# Substitutions in a minibinder against a DUF2190 domain-containing protein

The target is a DUF2190 domain-containing protein from Bacillota.

Target sequence: MSISFKGFGEKAATFKAGEGLTAGVPVKAGAGYTAAPCAAGDLFCGVSLNVDGGYAAVQLSGFAVLPYTGTAPSAGYNALAADGSGGVKVLEGGRVLLVVHVDETAKTVGVMM

Starting binder sequence: GSEEIVITEDDSYEEARDKLKQFFEENGANEDEIEAFRELAEIAEEQGLEDAARALYDVLSEQ

The predicted pose of the binder on its target:
Amino acid sequence: MSISFKGFGEKAATFKAGEGLTAGVPVKAGAGYTAAPCAAGDLFCGVSLNVDGGYAAVQLSGFAVLPYTGTAPSAGYNALAADGSGGVKVLEGGRVLLVVHVDETAKTVGVMM
Amino acid sequence: GSEEIVITEDDSYEEARDKLKQFFEENGANEDEIEAFRELAEIAEEQGLEDAARALYDVLSEQ
Repeated sequence: MSISFKGFGEKAATFKAGEGLTAGVPVKAGAGYTAAPCAAGDLFCGVSLNVDGGYAAVQLSGFAVLPYTGTAPSAGYNALAADGSGGVKVLEGGRVLLVVHVDETAKTVGVMM
Repeated sequence: GSEEIVITEDDSYEEARDKLKQFFEENGANEDEIEAFRELAEIAEEQGLEDAARALYDVLSEQ
């Protein structure tokens, strides 16, 4: 079972969609207001909400639920980086975010950005 | 169907409280999770989400 907090401080912006970008993944900022998919270990600025017509809506703040790989995050502050496969992983040097809930069955983590 | 409980910025105090109670009854929470939810409540309060923040504080005090 998971829990999410929709609309809590959520801010989003429209970016040009980088090559290969899909919805629901961590993104990084590229040149020319482009949102690009992340490689493993990348810091991410947000999470894509949708991709349509060469543009992406990107959530920049607020509560997000993301898949994770590797060691399960724990409640509290975790350093998180992109895992290169559309989710996140615990990685020293990653983006420090408040983890609110981990669903170990679904392999998802709820974070506050 | 997803087994996901969704609390929204528009939930009333009672709606948020009932959803949170359901979540904790079905999932439980350890000490670290309780503290993370409390920090989320502080963030919600700072954002002006008074009903959600109050619901969080009240339900967490029962854990």

All structures and effects on binding described here are computed, coming from a model that predicts the complex and scores its interface, and none is measured.

## The faces of the first and second helices

The first design carries E39D and is level with the starting binder by the score. In the binder's second helix, E39 hydrogen-bonds to target Y77 and lies against Y77 and L98. The shorter aspartate keeps only the L98 contact, which suggests that the link to Y77 contributes little. The starting binder remains the running best.

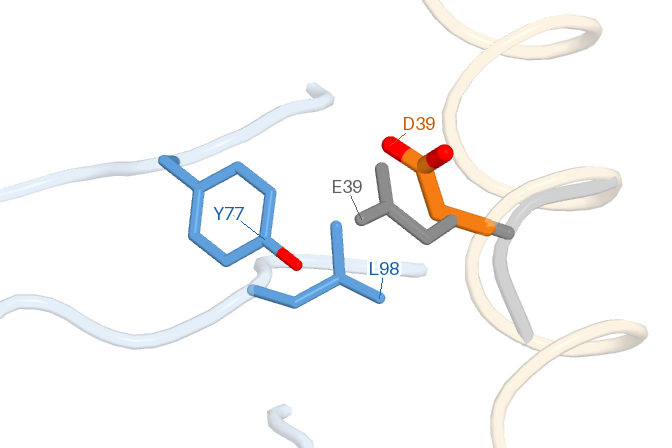
E39D beside target Y77 and L98, with the old side chain in gray, the new one in orange and target residues in blue. Each close-up shows one of several predicted models, with close polar atoms joined by dashes; the text counts only contacts that most of the models share.

L20V and N27V, both in the first helix, together are expected to reduce affinity sharply. Binder L20 rests on target F5, whereas valine makes no steady contact with the target. At position 27, valine settles against target M1, which asparagine only grazes. Lost hydrophobic cover over F5 is a plausible cause, although the substitutions are not tested separately.

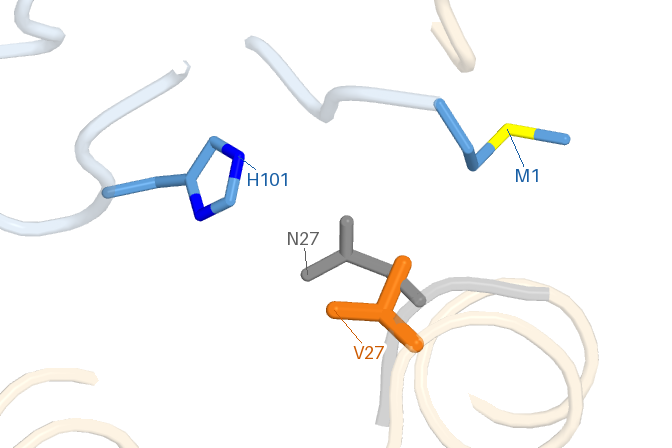
N27V with target M1 and H101.

With A44F, the design is superior by the score and becomes the running best. The alanine, in the second helix, touches only target F8, while phenylalanine extends to F5 and M112 as well. The ring probably fills hydrophobic space that a methyl group leaves open. This appears to outweigh the loss of hydrogen bonds from binder E9 and Q47 to the target backbone.

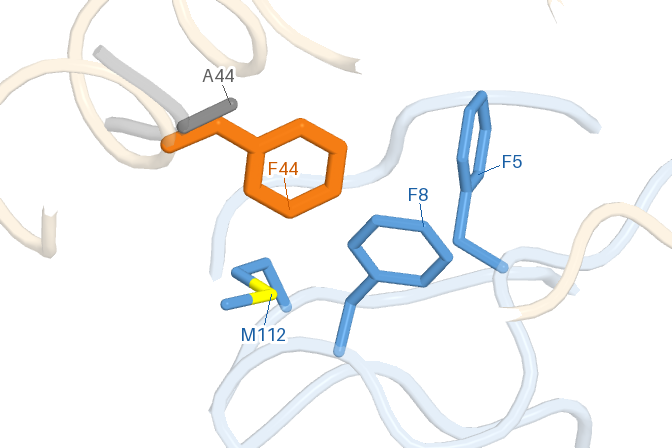
A44F among target F5, F8 and M112.

## The binder strand and its surroundings

Combining T8D with E9N leaves predicted affinity essentially unchanged, and neither is retained. Position 8 of the binder strand only brushes target K6 and F8, whether threonine or aspartate. In the following loop, N9 keeps the glutamate's contacts with target G7 and F8 and restores a backbone hydrogen bond to K6, with no evident benefit.

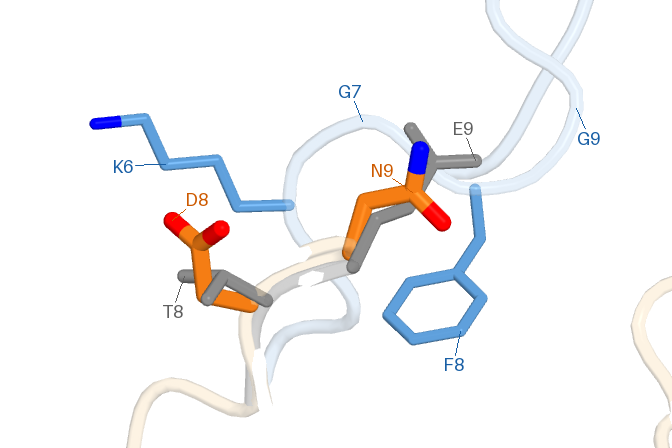
T8D and E9N alongside target K6, G7, F8 and G9.

The pair S2N and I7V is expected to hurt. Near the binder's N terminus, serine hydrogen-bonds to target D103 and the M1 backbone and touches T105, whereas asparagine merely skims M1. In the strand, binder I7 forms backbone hydrogen bonds with target S4 and K6 and lays its side chain on F5 and F8. Valine keeps the aromatic contacts and adds target I3, but loses the bond to K6. Either substitution could be responsible.

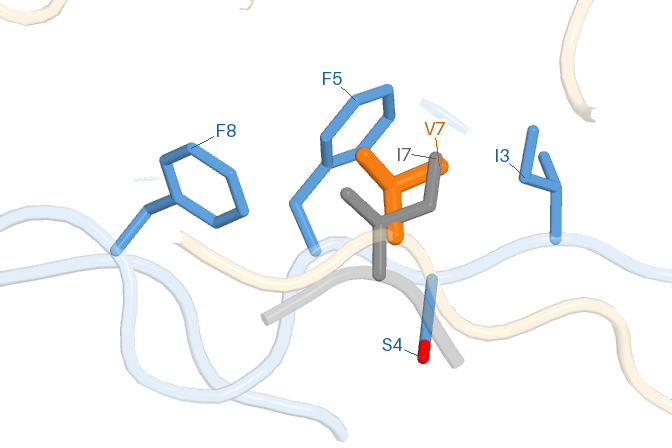
I7V with target I3, S4, F5 and F8.

I7V alone is also inferior by the score, so it suffices to incur a penalty. The backbone bond to target K6 again disappears, as does the contact between binder V6 and K6. Isoleucine's additional carbon may seat the strand against target F5 and F8 in a way that supports the pairing beside them.

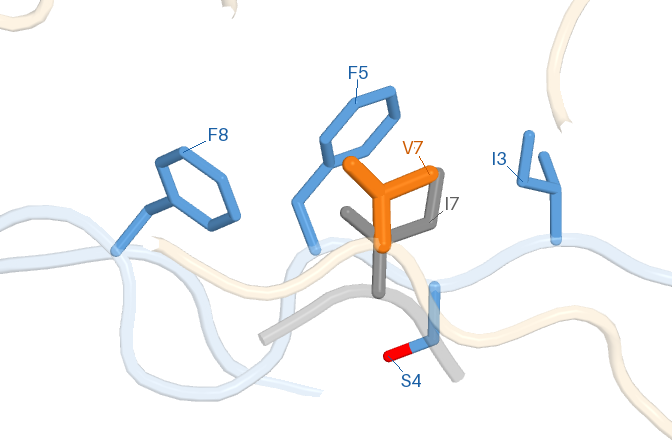
I7V as a single substitution, with target I3, S4, F5 and F8.

A design bearing E3G and L20K is expected to reduce affinity greatly. The model cannot place this binder with confidence, so its new contacts are unknown. In the running best, binder E3 pairs through its backbone with target S2, and L20 lies on target F5. Glycine could loosen the approach to the strand, and lysine would put a charge beside an aromatic ring, but their effects cannot be separated.

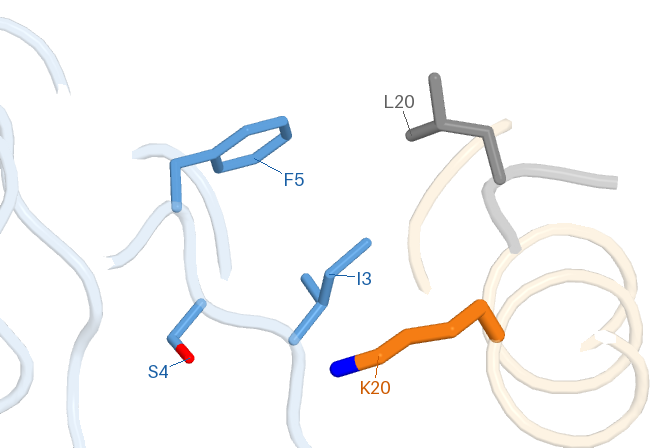
L20K laid onto the earlier design's pose, with target I3, S4 and F5.

## The second helix and the paired strands

A36L is far inferior by the score, and it too yields no reliable arrangement of the complex. Binder A36, in the second helix, lies just within reach of target A75, G76, L98, V99 and V100. Such light contacts might suggest a cavity to fill. The likelier reading is that the helix passes too close to the target here to accommodate leucine.

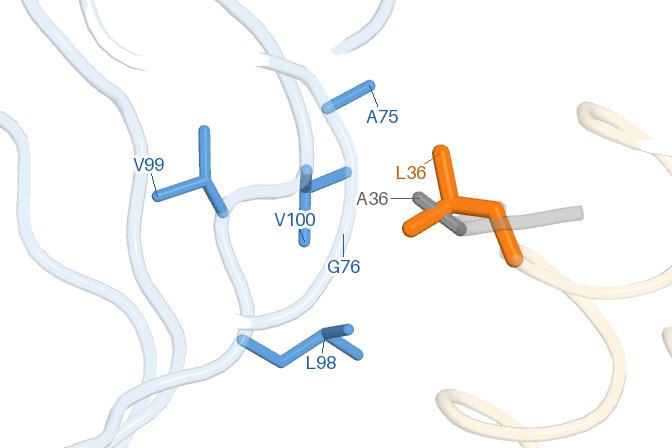
A36L with target A75, G76, L98, V99 and V100.

Back on the strand, I7A is expected to hurt severely. Alanine still touches target F5 and F8 and keeps the backbone bond to S4, but the bond to K6 is lost, as with valine. The penalty grows as the side chain shrinks, which suggests that this position must supply hydrophobic volume as well as contact.

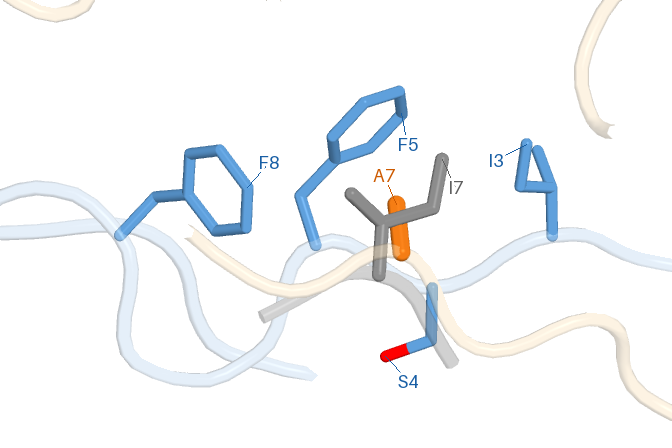
I7A with target I3, S4, F5 and F8.

For E4L, the prediction is a large reduction in affinity. Binder E4 touches target S2 and hydrogen-bonds to S4. Leucine keeps the S2 contact and reaches target I3, but its side chain cannot form a hydrogen bond. Further along, binder I7 loses its backbone bond to target K6. A polar partner for the serine may therefore help hold the strands together.

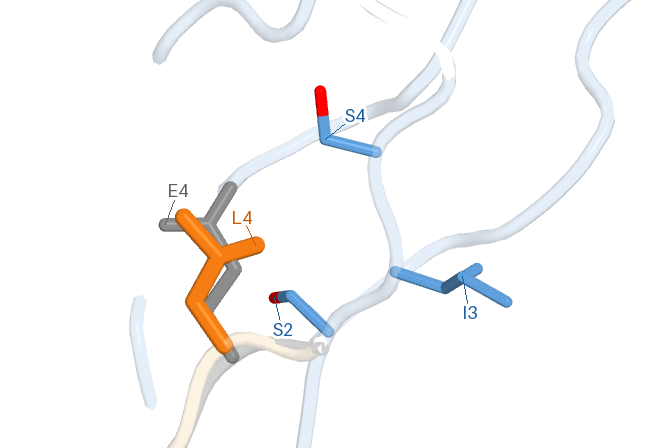
E4L opposite target S2, I3 and S4.

E26N with F44M gives a design much inferior to the running best by the score. Position 26, in the first helix, contacts target M1 before and after. Methionine at 44 retains target F5 and F8 but no longer reaches M112, and binder E4 loses its hydrogen bond to target S4. A flexible chain may fill this space less well than a ring, though a contribution from E26N cannot be excluded.

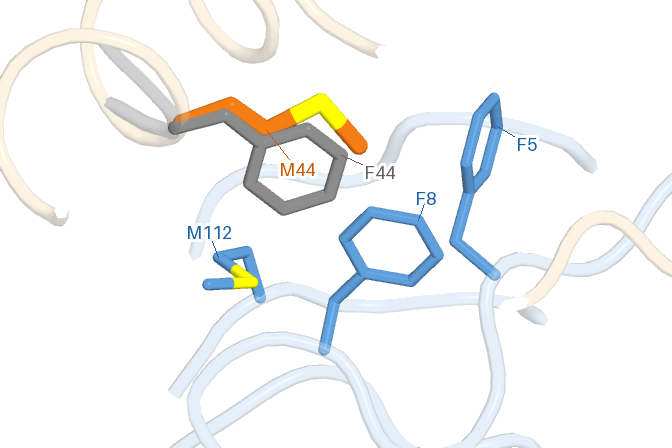
F44M with target F5, F8 and M112.

## The target's glycine-rich loop and N terminus

L49Y and A52V are jointly expected to enhance affinity, and this design, which retains A44F, becomes the running best. In the loop before the binder's third helix, tyrosine preserves leucine's contact with target F8 and adds a hydrogen bond to the G9 backbone. Within that helix, V52 reaches target F5 as well as F8, where alanine meets only F8. Binder E9 also regains its backbone bond to target K6. Fuller enclosure of the aromatic rings and a polar anchor beside them are both plausible benefits, but neither substitution can be credited alone.

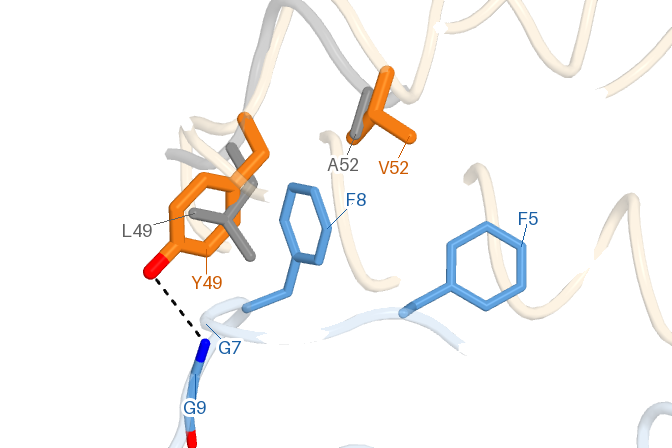
L49Y and A52V with target F5, G7, F8 and G9.

S2N on its own is expected neither to help nor to hurt, and is not kept. In the running best, binder S2 now has no persistent target contact, and asparagine only grazes target T105. This end of the binder seems loosely engaged.

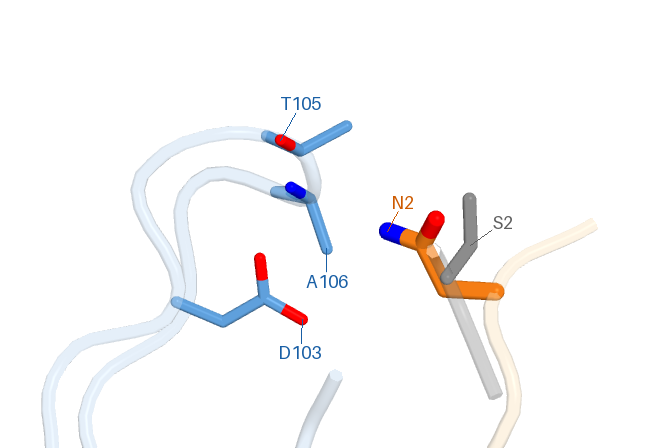
S2N near target D103, T105 and A106.

The design with G1S and E9P ties with the running best by the score, so both are set aside. Serine gives up the backbone bond between binder G1 and target M1. Proline, which has no amide hydrogen, keeps the contacts with target G7 and F8 but loses the backbone bond to K6. Pairing in the loops that flank the binder strand thus appears dispensable.

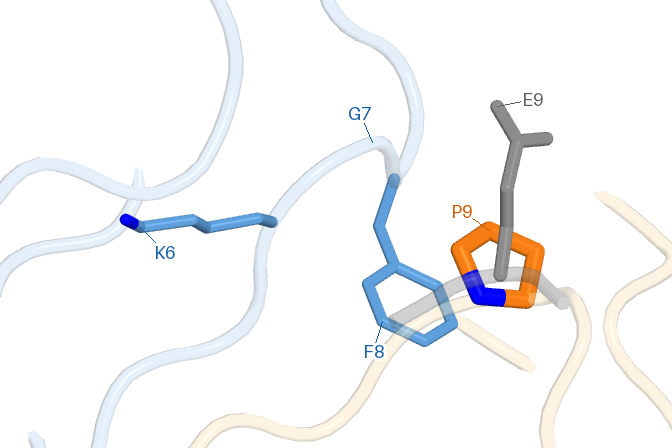
E9P with target K6, G7 and F8.

## The hydrophobic face of the target sheet

F37L is expected to reduce affinity. From the second helix, binder F37 spans target I3, F5 and V100, whereas leucine meets only F5 and V100. Binder L40 also loses contact with target F63. The broad ring probably bridges these target strands more completely than a smaller aliphatic group can.

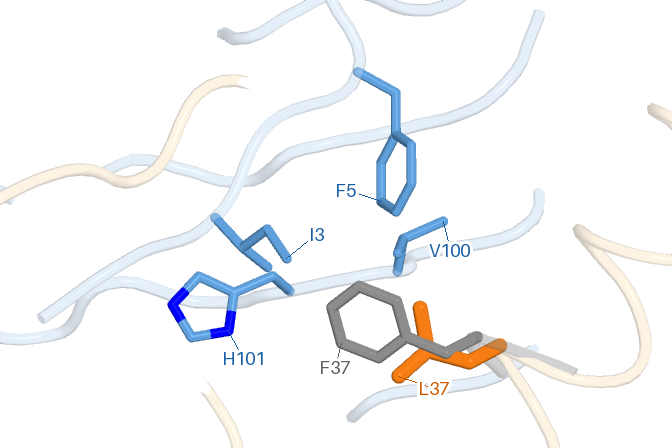
F37L with target I3, F5, V100 and H101.

Together, I7L and F23V are far inferior by the score. Leucine at 7 gains target I3 but loses F8 and the backbone bond to K6, so equal volume may not compensate for different branching. In the first helix, binder F23 covers target M1, I3 and H101, of which valine retains only I3. Binder E33 also loses a hydrogen bond to H101. Either substitution could account for much of the decline.

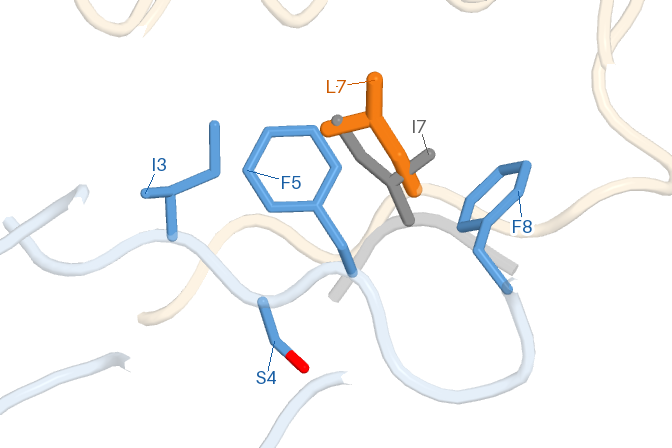
I7L with target I3, S4, F5 and F8.

Pairing S2N with A16Q has no appreciable effect on predicted affinity, and the running best stands. Neither original binder residue contacts the target consistently. N2 only skims target M1, and Q16, in the first helix, only skims F8, consistent with both being marginal to the interface.

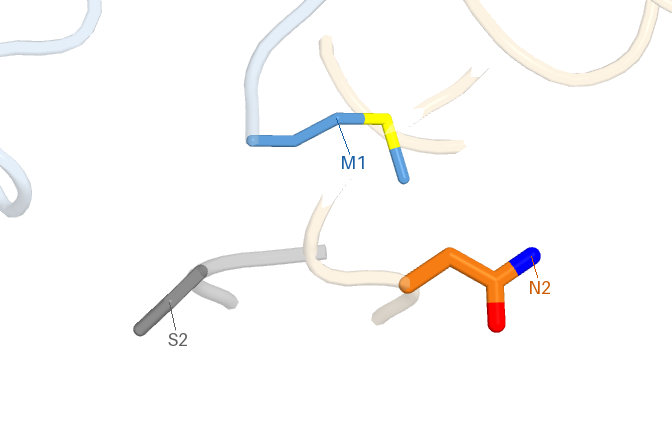
S2N near target M1, with the old binder laid onto the new pose.

## Requirements of the interface

The best design overall carries A44F, L49Y and A52V. It is far superior to the starting binder by the score, and its interface is predicted with confidence.

Final binder sequence: GSEEIVITEDDSYEEARDKLKQFFEENGANEDEIEAFRELAEIFEEQGYEDVARALYDVLSEQ

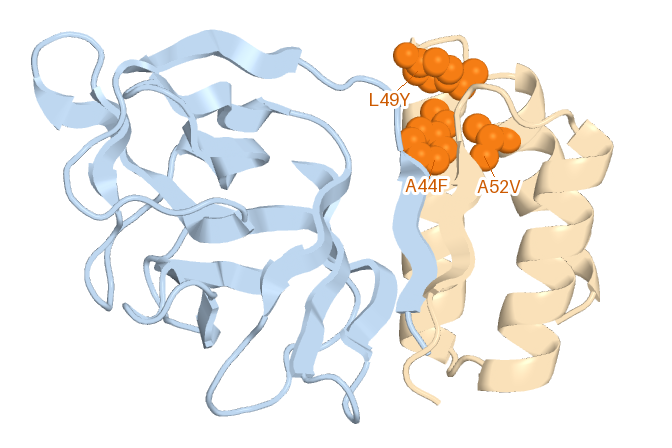
The final complex, with the target in pale blue, the binder in pale orange and side chains that differ from the start as orange spheres.

The predictions favor a binder that pairs a strand with target S2 to K6 and covers the adjoining hydrophobic surface, especially F5 and F8. In that strand, binder I5 contributes backbone pairing and nonpolar contact, position 7 prefers isoleucine to smaller residues, and position 4 prefers glutamate, able to hydrogen-bond to target S4, over leucine.

From the helices, the predictions favor phenylalanine at 37 over target I3, F5 and V100, and at 44 among F5, F8 and M112. Binder L40 and I43 extend this nonpolar cover, and the combination of Y49 and V52 suits the surface around target F8 and G9. Binder L20 and F23 are prudent to keep, although each is altered only alongside another substitution.

The changes to avoid are added bulk at binder position 36, smaller side chains at 7, 37 and 44, loss of polarity at 4 and, less certainly, a charge at 20. Binder positions 1, 2, 8, 9, 16 and 39 tolerate the substitutions tried, with little predicted gain or loss.